Researcher: The target is thioredoxin from Peptoclostridium acidaminophilum: MSALLVEIDKDQFQAEVLEAEGYVLVDYFSDGCVPCKALMPDVEELAAKYEGKVAFRKFNTSSARRLAISQKILGLPTITLYKGGQKVEEVTKDDATRENIDAMIAKHVG

The starting design is a 90-residue minibinder: SMRRKRERLLREARRYLSPELYRLLEEFADSFDDTEEDIRWLGRFIYLVLRREGVDVGEEEFGEEEESEEERRMPEIAMDELRRRVAANQ

Backbone model:
Amino acid sequence: MSALLVEIDKDQFQAEVLEAEGYVLVDYFSDGCVPCKALMPDVEELAAKYEGKVAFRKFNTSSARRLAISQKILGLPTITLYKGGQKVEEVTKDDATRENIDAMIAKHVG
Amino acid sequence: SMRRKRERLLREARRYLSPELYRLLEEFADSFDDTEEDIRWLGRFIYLVLRREGVDVGEEEFGEEEESEEERRMPEIAMDELRRRVAANQ
Repeated sequence: MSALLVEIDKDQFQAEVLEAEGYVLVDYFSDGCVPCKALMPDVEELAAKYEGKVAFRKFNTSSARRLAISQKILGLPTITLYKGGQKVEEVTKDDATRENIDAMIAKHVG
Repeated sequence: SMRRKRERLLREARRYLSPELYRLLEEFADSFDDTEEDIRWLGRFIYLVLRREGVDVGEEEFGEEEESEEERRMPEIAMDELRRRVAANQ
């Protein structure tokens, strides 16, 4: 199975997230974030579950701190759901569990 | 080491911030890695926060000045969001 959780950098963020018309989920992580790495396999499985309904991206905040702060990402892990380039819901830190992420997505995409 | 520098920066911030505001800063700082780039951002962020809280601190302790308009607004954006999240939990 090919990777459906696609890493994007700051040069891609505008087009892939802010200019996207549909739903995009961004998995914010950093190189030193152990809980982020632990969550990643669950996010990958959710990307397969919602294929065709939500585009899944991951974004390394270590290389783009200014962009992360501008998006109000103040804790890791943070999983943010966008629609039409606008943040609609997110789960952060201890709330960023597979169950909560799945429920968040289902709430919006049905 | 960058971990020792992080600890020093947070210790200095603790001296001037209320316990509640310091706790918010500490939580935000947990999202930073112990790399030169991240610790430089953390130092600059703390300096700007302290300055906006009216604390007169020297720049040399917190890193060199790189104050663009975007950098001036970052501490306000981050602190406003942290305060909003604390209020929402009450």

How does it sit on the target?

Modeller: The structures, like every gain, loss or tie in binding, are computational estimates rather than measurements. Binder F28, M74 and L82 cover a hydrophobic patch formed by target I69 and L74. Binder F32, D38 and W41 gather around target R65, while binder D33 hydrogen-bonds to the target's S30 to G32 loop and to S62. From the binder's fourth helix, E71 and R85 form salt bridges with target R66 and E90, respectively.

Researcher: Call the best design so far the template. What happens to binding when it carries A78V?

Modeller: Binding is predicted to improve greatly. In the binder's fourth helix, alanine only grazes target I69 and L74. Valine rests against that leucine, and its extra methyl groups probably fill space over the patch. Binder D38 also gains contact with target S62. This candidate becomes the template.

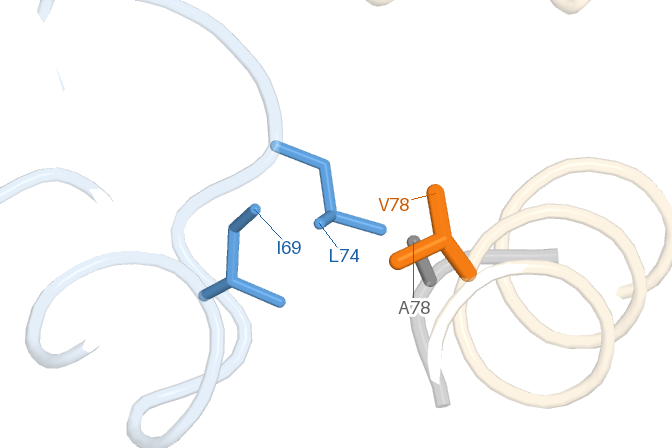
A78V beside target I69 and L74, with the old side chain gray, the new one orange and target residues blue. Throughout, dashed lines are the polar contacts of just the one model drawn; only those that persist from model to model count as bonds in the text.

Researcher: Does E61D lose or gain affinity?

Modeller: Neither, by the prediction. Both acids sit in a binder loop without lasting target contact, so shortening the side chain seems immaterial. The template keeps E61.

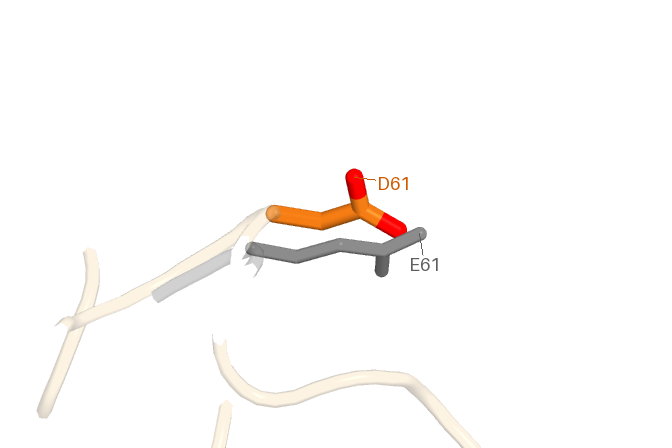
E61D, with no target residue near enough to draw.

Researcher: True or false: E27Y+D33Q+L82T would cost some binding.

Modeller: True, the predicted loss is large, and the candidate has no reliable placement. In the template, E27 skims target L74 and K93, D33 hydrogen-bonds to the target loop and S62, and L82 leans on target L74. Disturbed hydrogen bonds or reduced hydrophobic cover could be responsible, but the mutations cannot be separated here. None is kept.

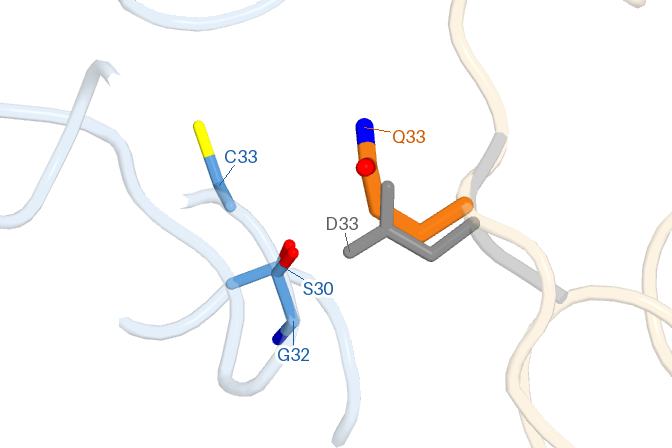
D33Q with target S30, G32 and C33, the old binder overlaid on the new pose.

Researcher: What does F32D+D38G+M74E do to affinity?

Modeller: It sharply reduces predicted affinity and leaves the pose uncertain. The binder gives up a ring against target R65, a salt bridge to that arginine and a methionine against target I69. Any of these could matter, and the template stands.

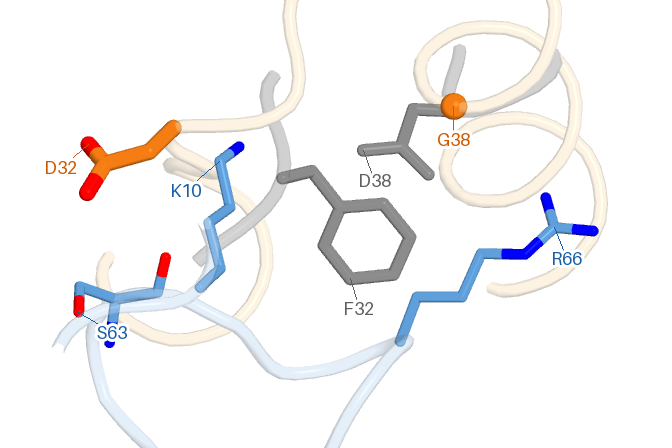
F32D and D38G with target K10, S63 and R66, the old binder overlaid on the new pose.

Researcher: What happens to binding with D38A alone?

Modeller: It is expected to deteriorate badly. From the binder's third helix, D38 touches target S62 and pairs with target R65. Alanine cannot offer that opposite charge, which may be why no dependable pose emerges. D38 stays.

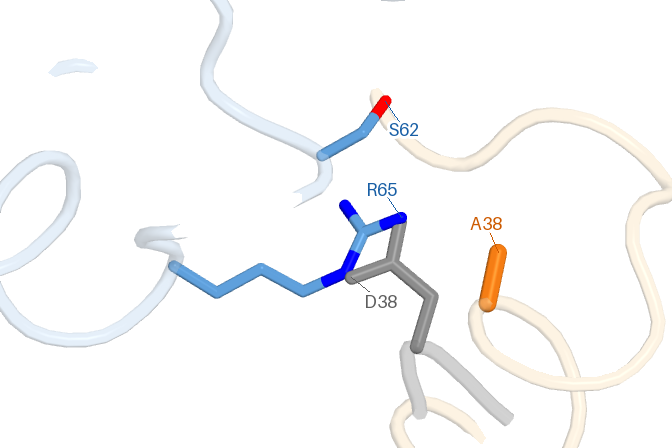
D38A beside target S62 and R65.

Researcher: Does D33S lose or gain affinity against the template?

Modeller: It loses a great deal of predicted affinity. Serine in this binder loop keeps the hydrogen bond to target S62 but drops those to target S30 and the backbone of D31 and G32. A short hydroxyl apparently cannot replace a carboxylate that accepts several bonds. Binder R85 also loses its salt bridge to target E90, and new contacts elsewhere do not compensate. D33 stays.

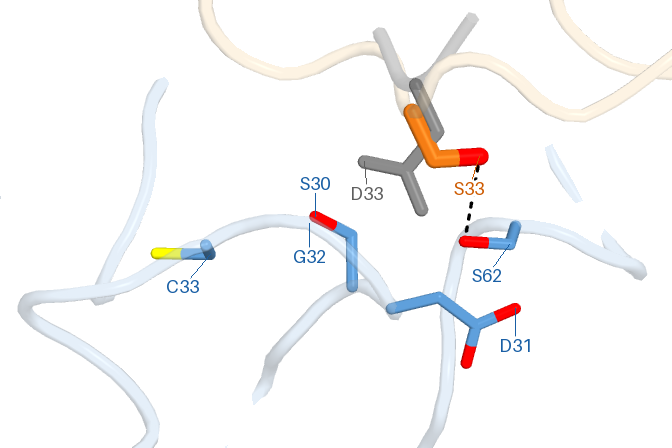
D33S with target S30, D31, G32, C33 and S62.

Researcher: True or false: Y16K+F28Y+W41Q would cost some binding.

Modeller: False; it is predicted to gain binding, and all three mutations enter the template. Binder position 16, in the first helix, has no steady target contact either way. Y28, in the second helix, keeps a ring against target L74. Position 41, in the third, trades tryptophan's packing against target R65 and I69 for a glutamine hydrogen bond to the backbone of target S62. That bond may help, though this candidate alone cannot assign credit.

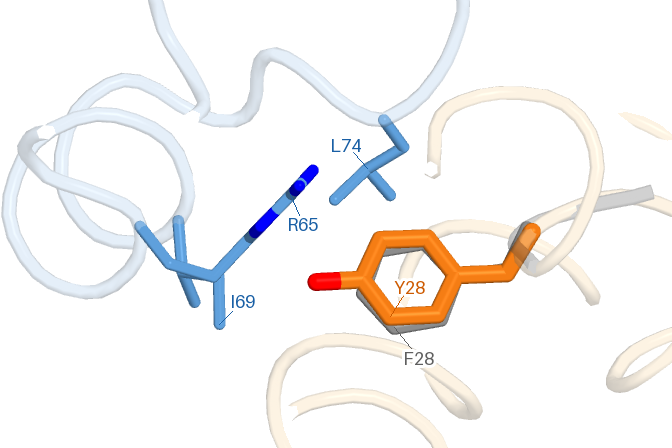
F28Y with target R65, I69 and L74.

Researcher: What does Y28W do to affinity?

Modeller: It leaves predicted affinity about the same. Either ring lies against target L74, suggesting room for different aromatics. Nearby contacts reshuffle, with binder D33 gaining a hydrogen bond to target S62 as binder D38 loses one. The template keeps Y28.

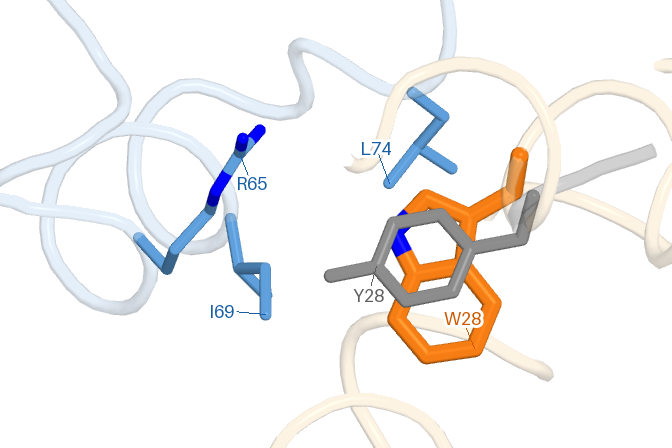
Y28W with target R65, I69 and L74.

Researcher: What happens when the binder carries E81W?

Modeller: Modelled binding deteriorates severely. E81, in the binder's fourth helix, lies against target K72 and L74 and forms a salt bridge with the lysine. Tryptophan removes the charge and adds bulk, either of which might explain why the binder can no longer be placed reliably. E81 stays.

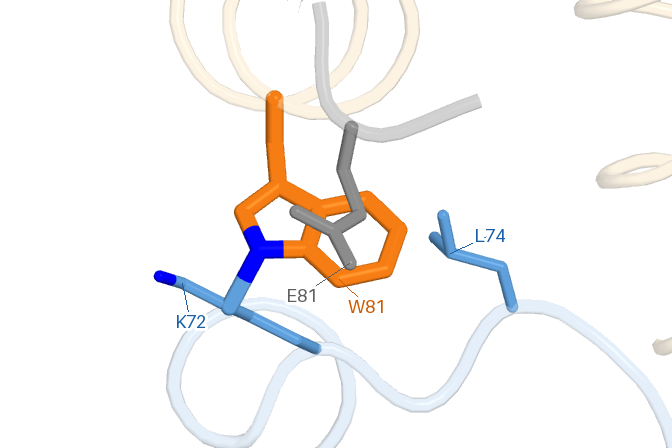
E81W beside target K72 and L74.

Researcher: Does Q41W+I77E+V78A lose or gain affinity?

Modeller: It loses heavily in the prediction. Binder W41 lies against target R65 and R66 instead of bonding to target S62. Binder I77 and V78 had both covered target I69, whereas E77 only brushes target K72 and A78 hardly reaches target L74. Uncovering the patch plausibly contributes, in line with the earlier A78V result, but each mutation's share is unknown. None is kept.

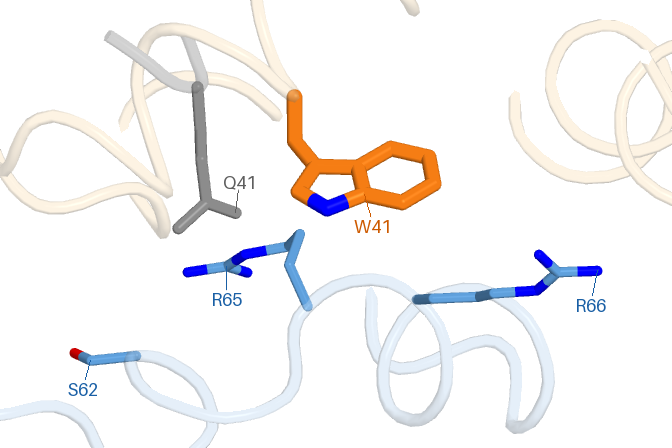
Q41W with target S62, R65 and R66.

Researcher: True or false: F32D alone would cost some binding.

Modeller: True, much of the predicted binding is lost, with no trustworthy pose. F32, in a binder loop, rests against target R65. An acid might seem a natural partner for arginine, but this spot appears to need the ring's broad packing surface, and binder D38 already supplies a countercharge. F32 stays.

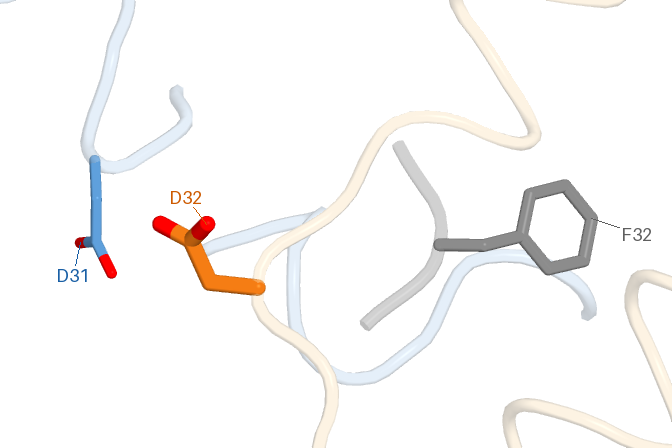
F32D with target D31, the old binder overlaid on the new pose.

Researcher: What does D38L do to affinity?

Modeller: It greatly reduces computed affinity, and the placement becomes uncertain. Leucine can make neither the aspartate's hydrogen bond to target S62 nor its salt bridge to target R65. Since small alanine also fares poorly, the missing polar chemistry is a likelier cause than size. The template is unchanged.

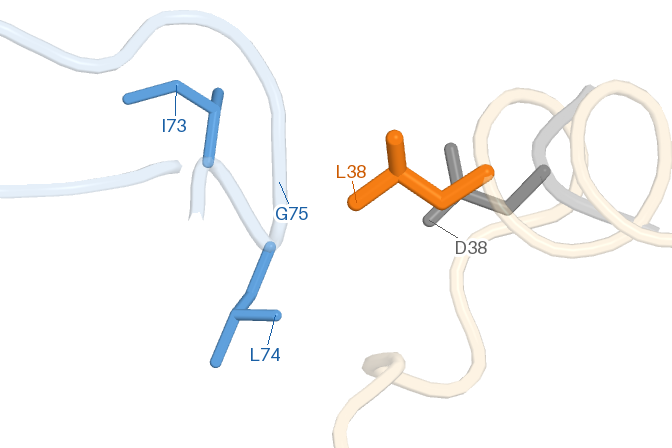
D38L with target I73, L74 and G75, the old binder overlaid on the new pose.

Researcher: What happens to binding with M74L in the binder?

Modeller: It is predicted to improve, and this candidate becomes the template. Methionine in the fourth helix touches target R66 and I69, while leucine touches only the isoleucine. Binder S31 also loses a hydrogen bond to target R65, so the contacts do not explain the gain. Perhaps the less flexible leucine settles onto the patch more easily.

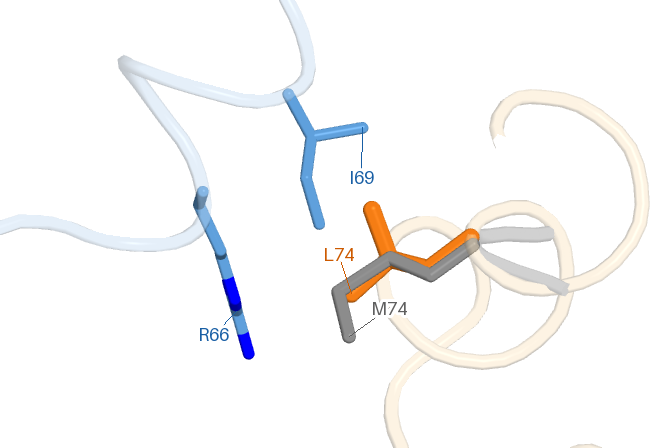
Binder M74L beside target R66 and I69.

Researcher: Does Q41W by itself lose or gain affinity?

Modeller: It loses predicted affinity. Tryptophan spreads over target R65, R66 and I69 but gives up the backbone hydrogen bond to target S62. Binder E70 loses its salt bridge to target R66, binder R44 comes near that same positive residue, and binder I77 leaves target I69. The bulky ring seems to unsettle more than it adds, so Q41 stays.

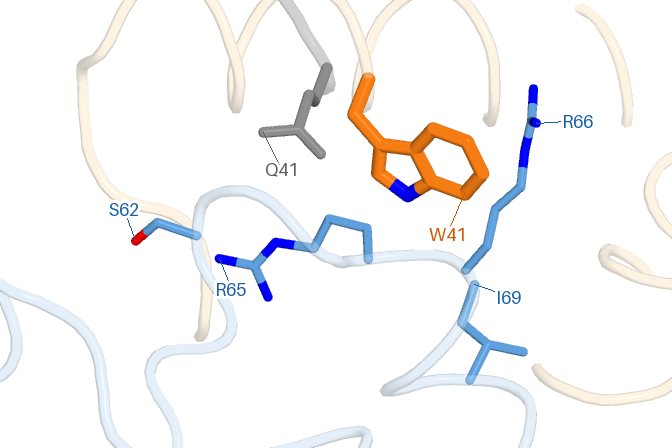
Q41W with target S62, R65, R66 and I69.

Researcher: True or false: F32D would cost binding on the current template.

Modeller: True, the predicted loss is again large, and no reliable pose appears. Leucine at binder position 74 does not seem to make the ring against target R65 dispensable. F32 is kept.

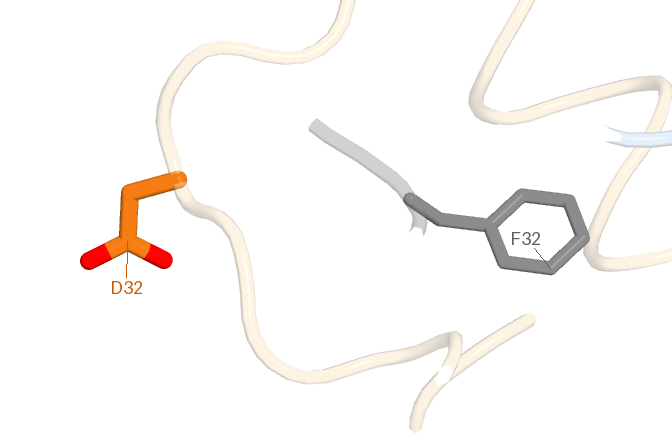
F32D, the old binder overlaid on the new pose, with no target residue near enough to draw.

Researcher: What does Y28D+S68Q+I77L do to affinity?

Modeller: It reduces predicted affinity steeply, leaving the new contacts unresolved. In the template, Y28 covers target I69 and L74, the loop residue S68 grazes target R66, and I77 meets target I69. Putting a charge over the hydrophobic patch is a plausible cause, but Y28D is not isolated. None is kept.

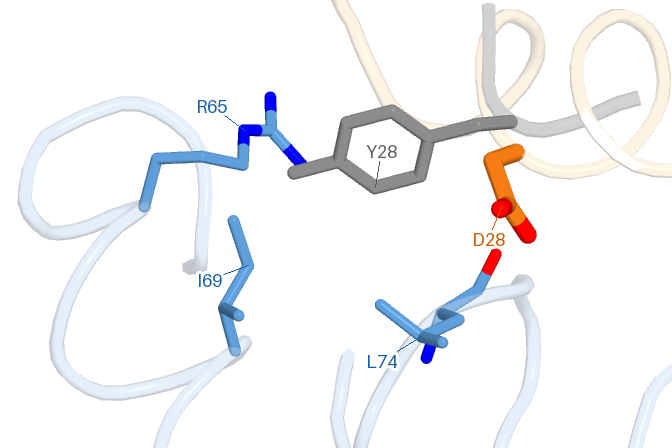
Y28D with target R65, I69 and L74.

Researcher: Which design comes out best overall?

Modeller: The one carrying Y16K+F28Y+W41Q+M74L+A78V, which has a confidently modelled interface and is predicted to bind far better than the start: SMRRKRERLLREARRKLSPELYRLLEEYADSFDDTEEDIRQLGRFIYLVLRREGVDVGEEEFGEEEESEEERRLPEIVMDELRRRVAANQ

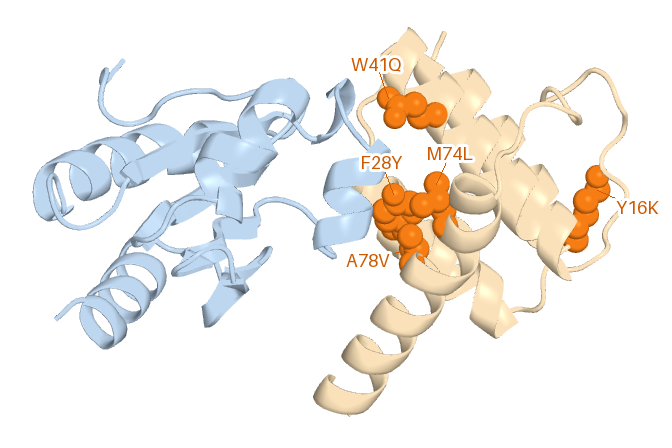
The final complex, with the target pale blue, the binder pale orange and side chains that differ from the start as orange spheres.

Researcher: What does this target want from a binder?

Modeller: The predictions favor hydrophobic cover over target I69 and L74. On the binder, that means valine over alanine at 78, leucine over methionine at 74, and an aromatic at 28, where tyrosine and tryptophan do about equally well. Binder I77 and L82 complete the cover, though neither is mutated alone.

Around that patch, they favor binder D33 to hydrogen-bond with the target's S30 to G32 loop, binder F32 and D38 to give target R65 a ring and a countercharge, binder Q41 to reach the backbone of target S62, and binder E81 to pair with target K72. They argue against giving the binder an aspartate at 32, serine at 33, a nonpolar side chain at 38, or tryptophan at 41 or 81.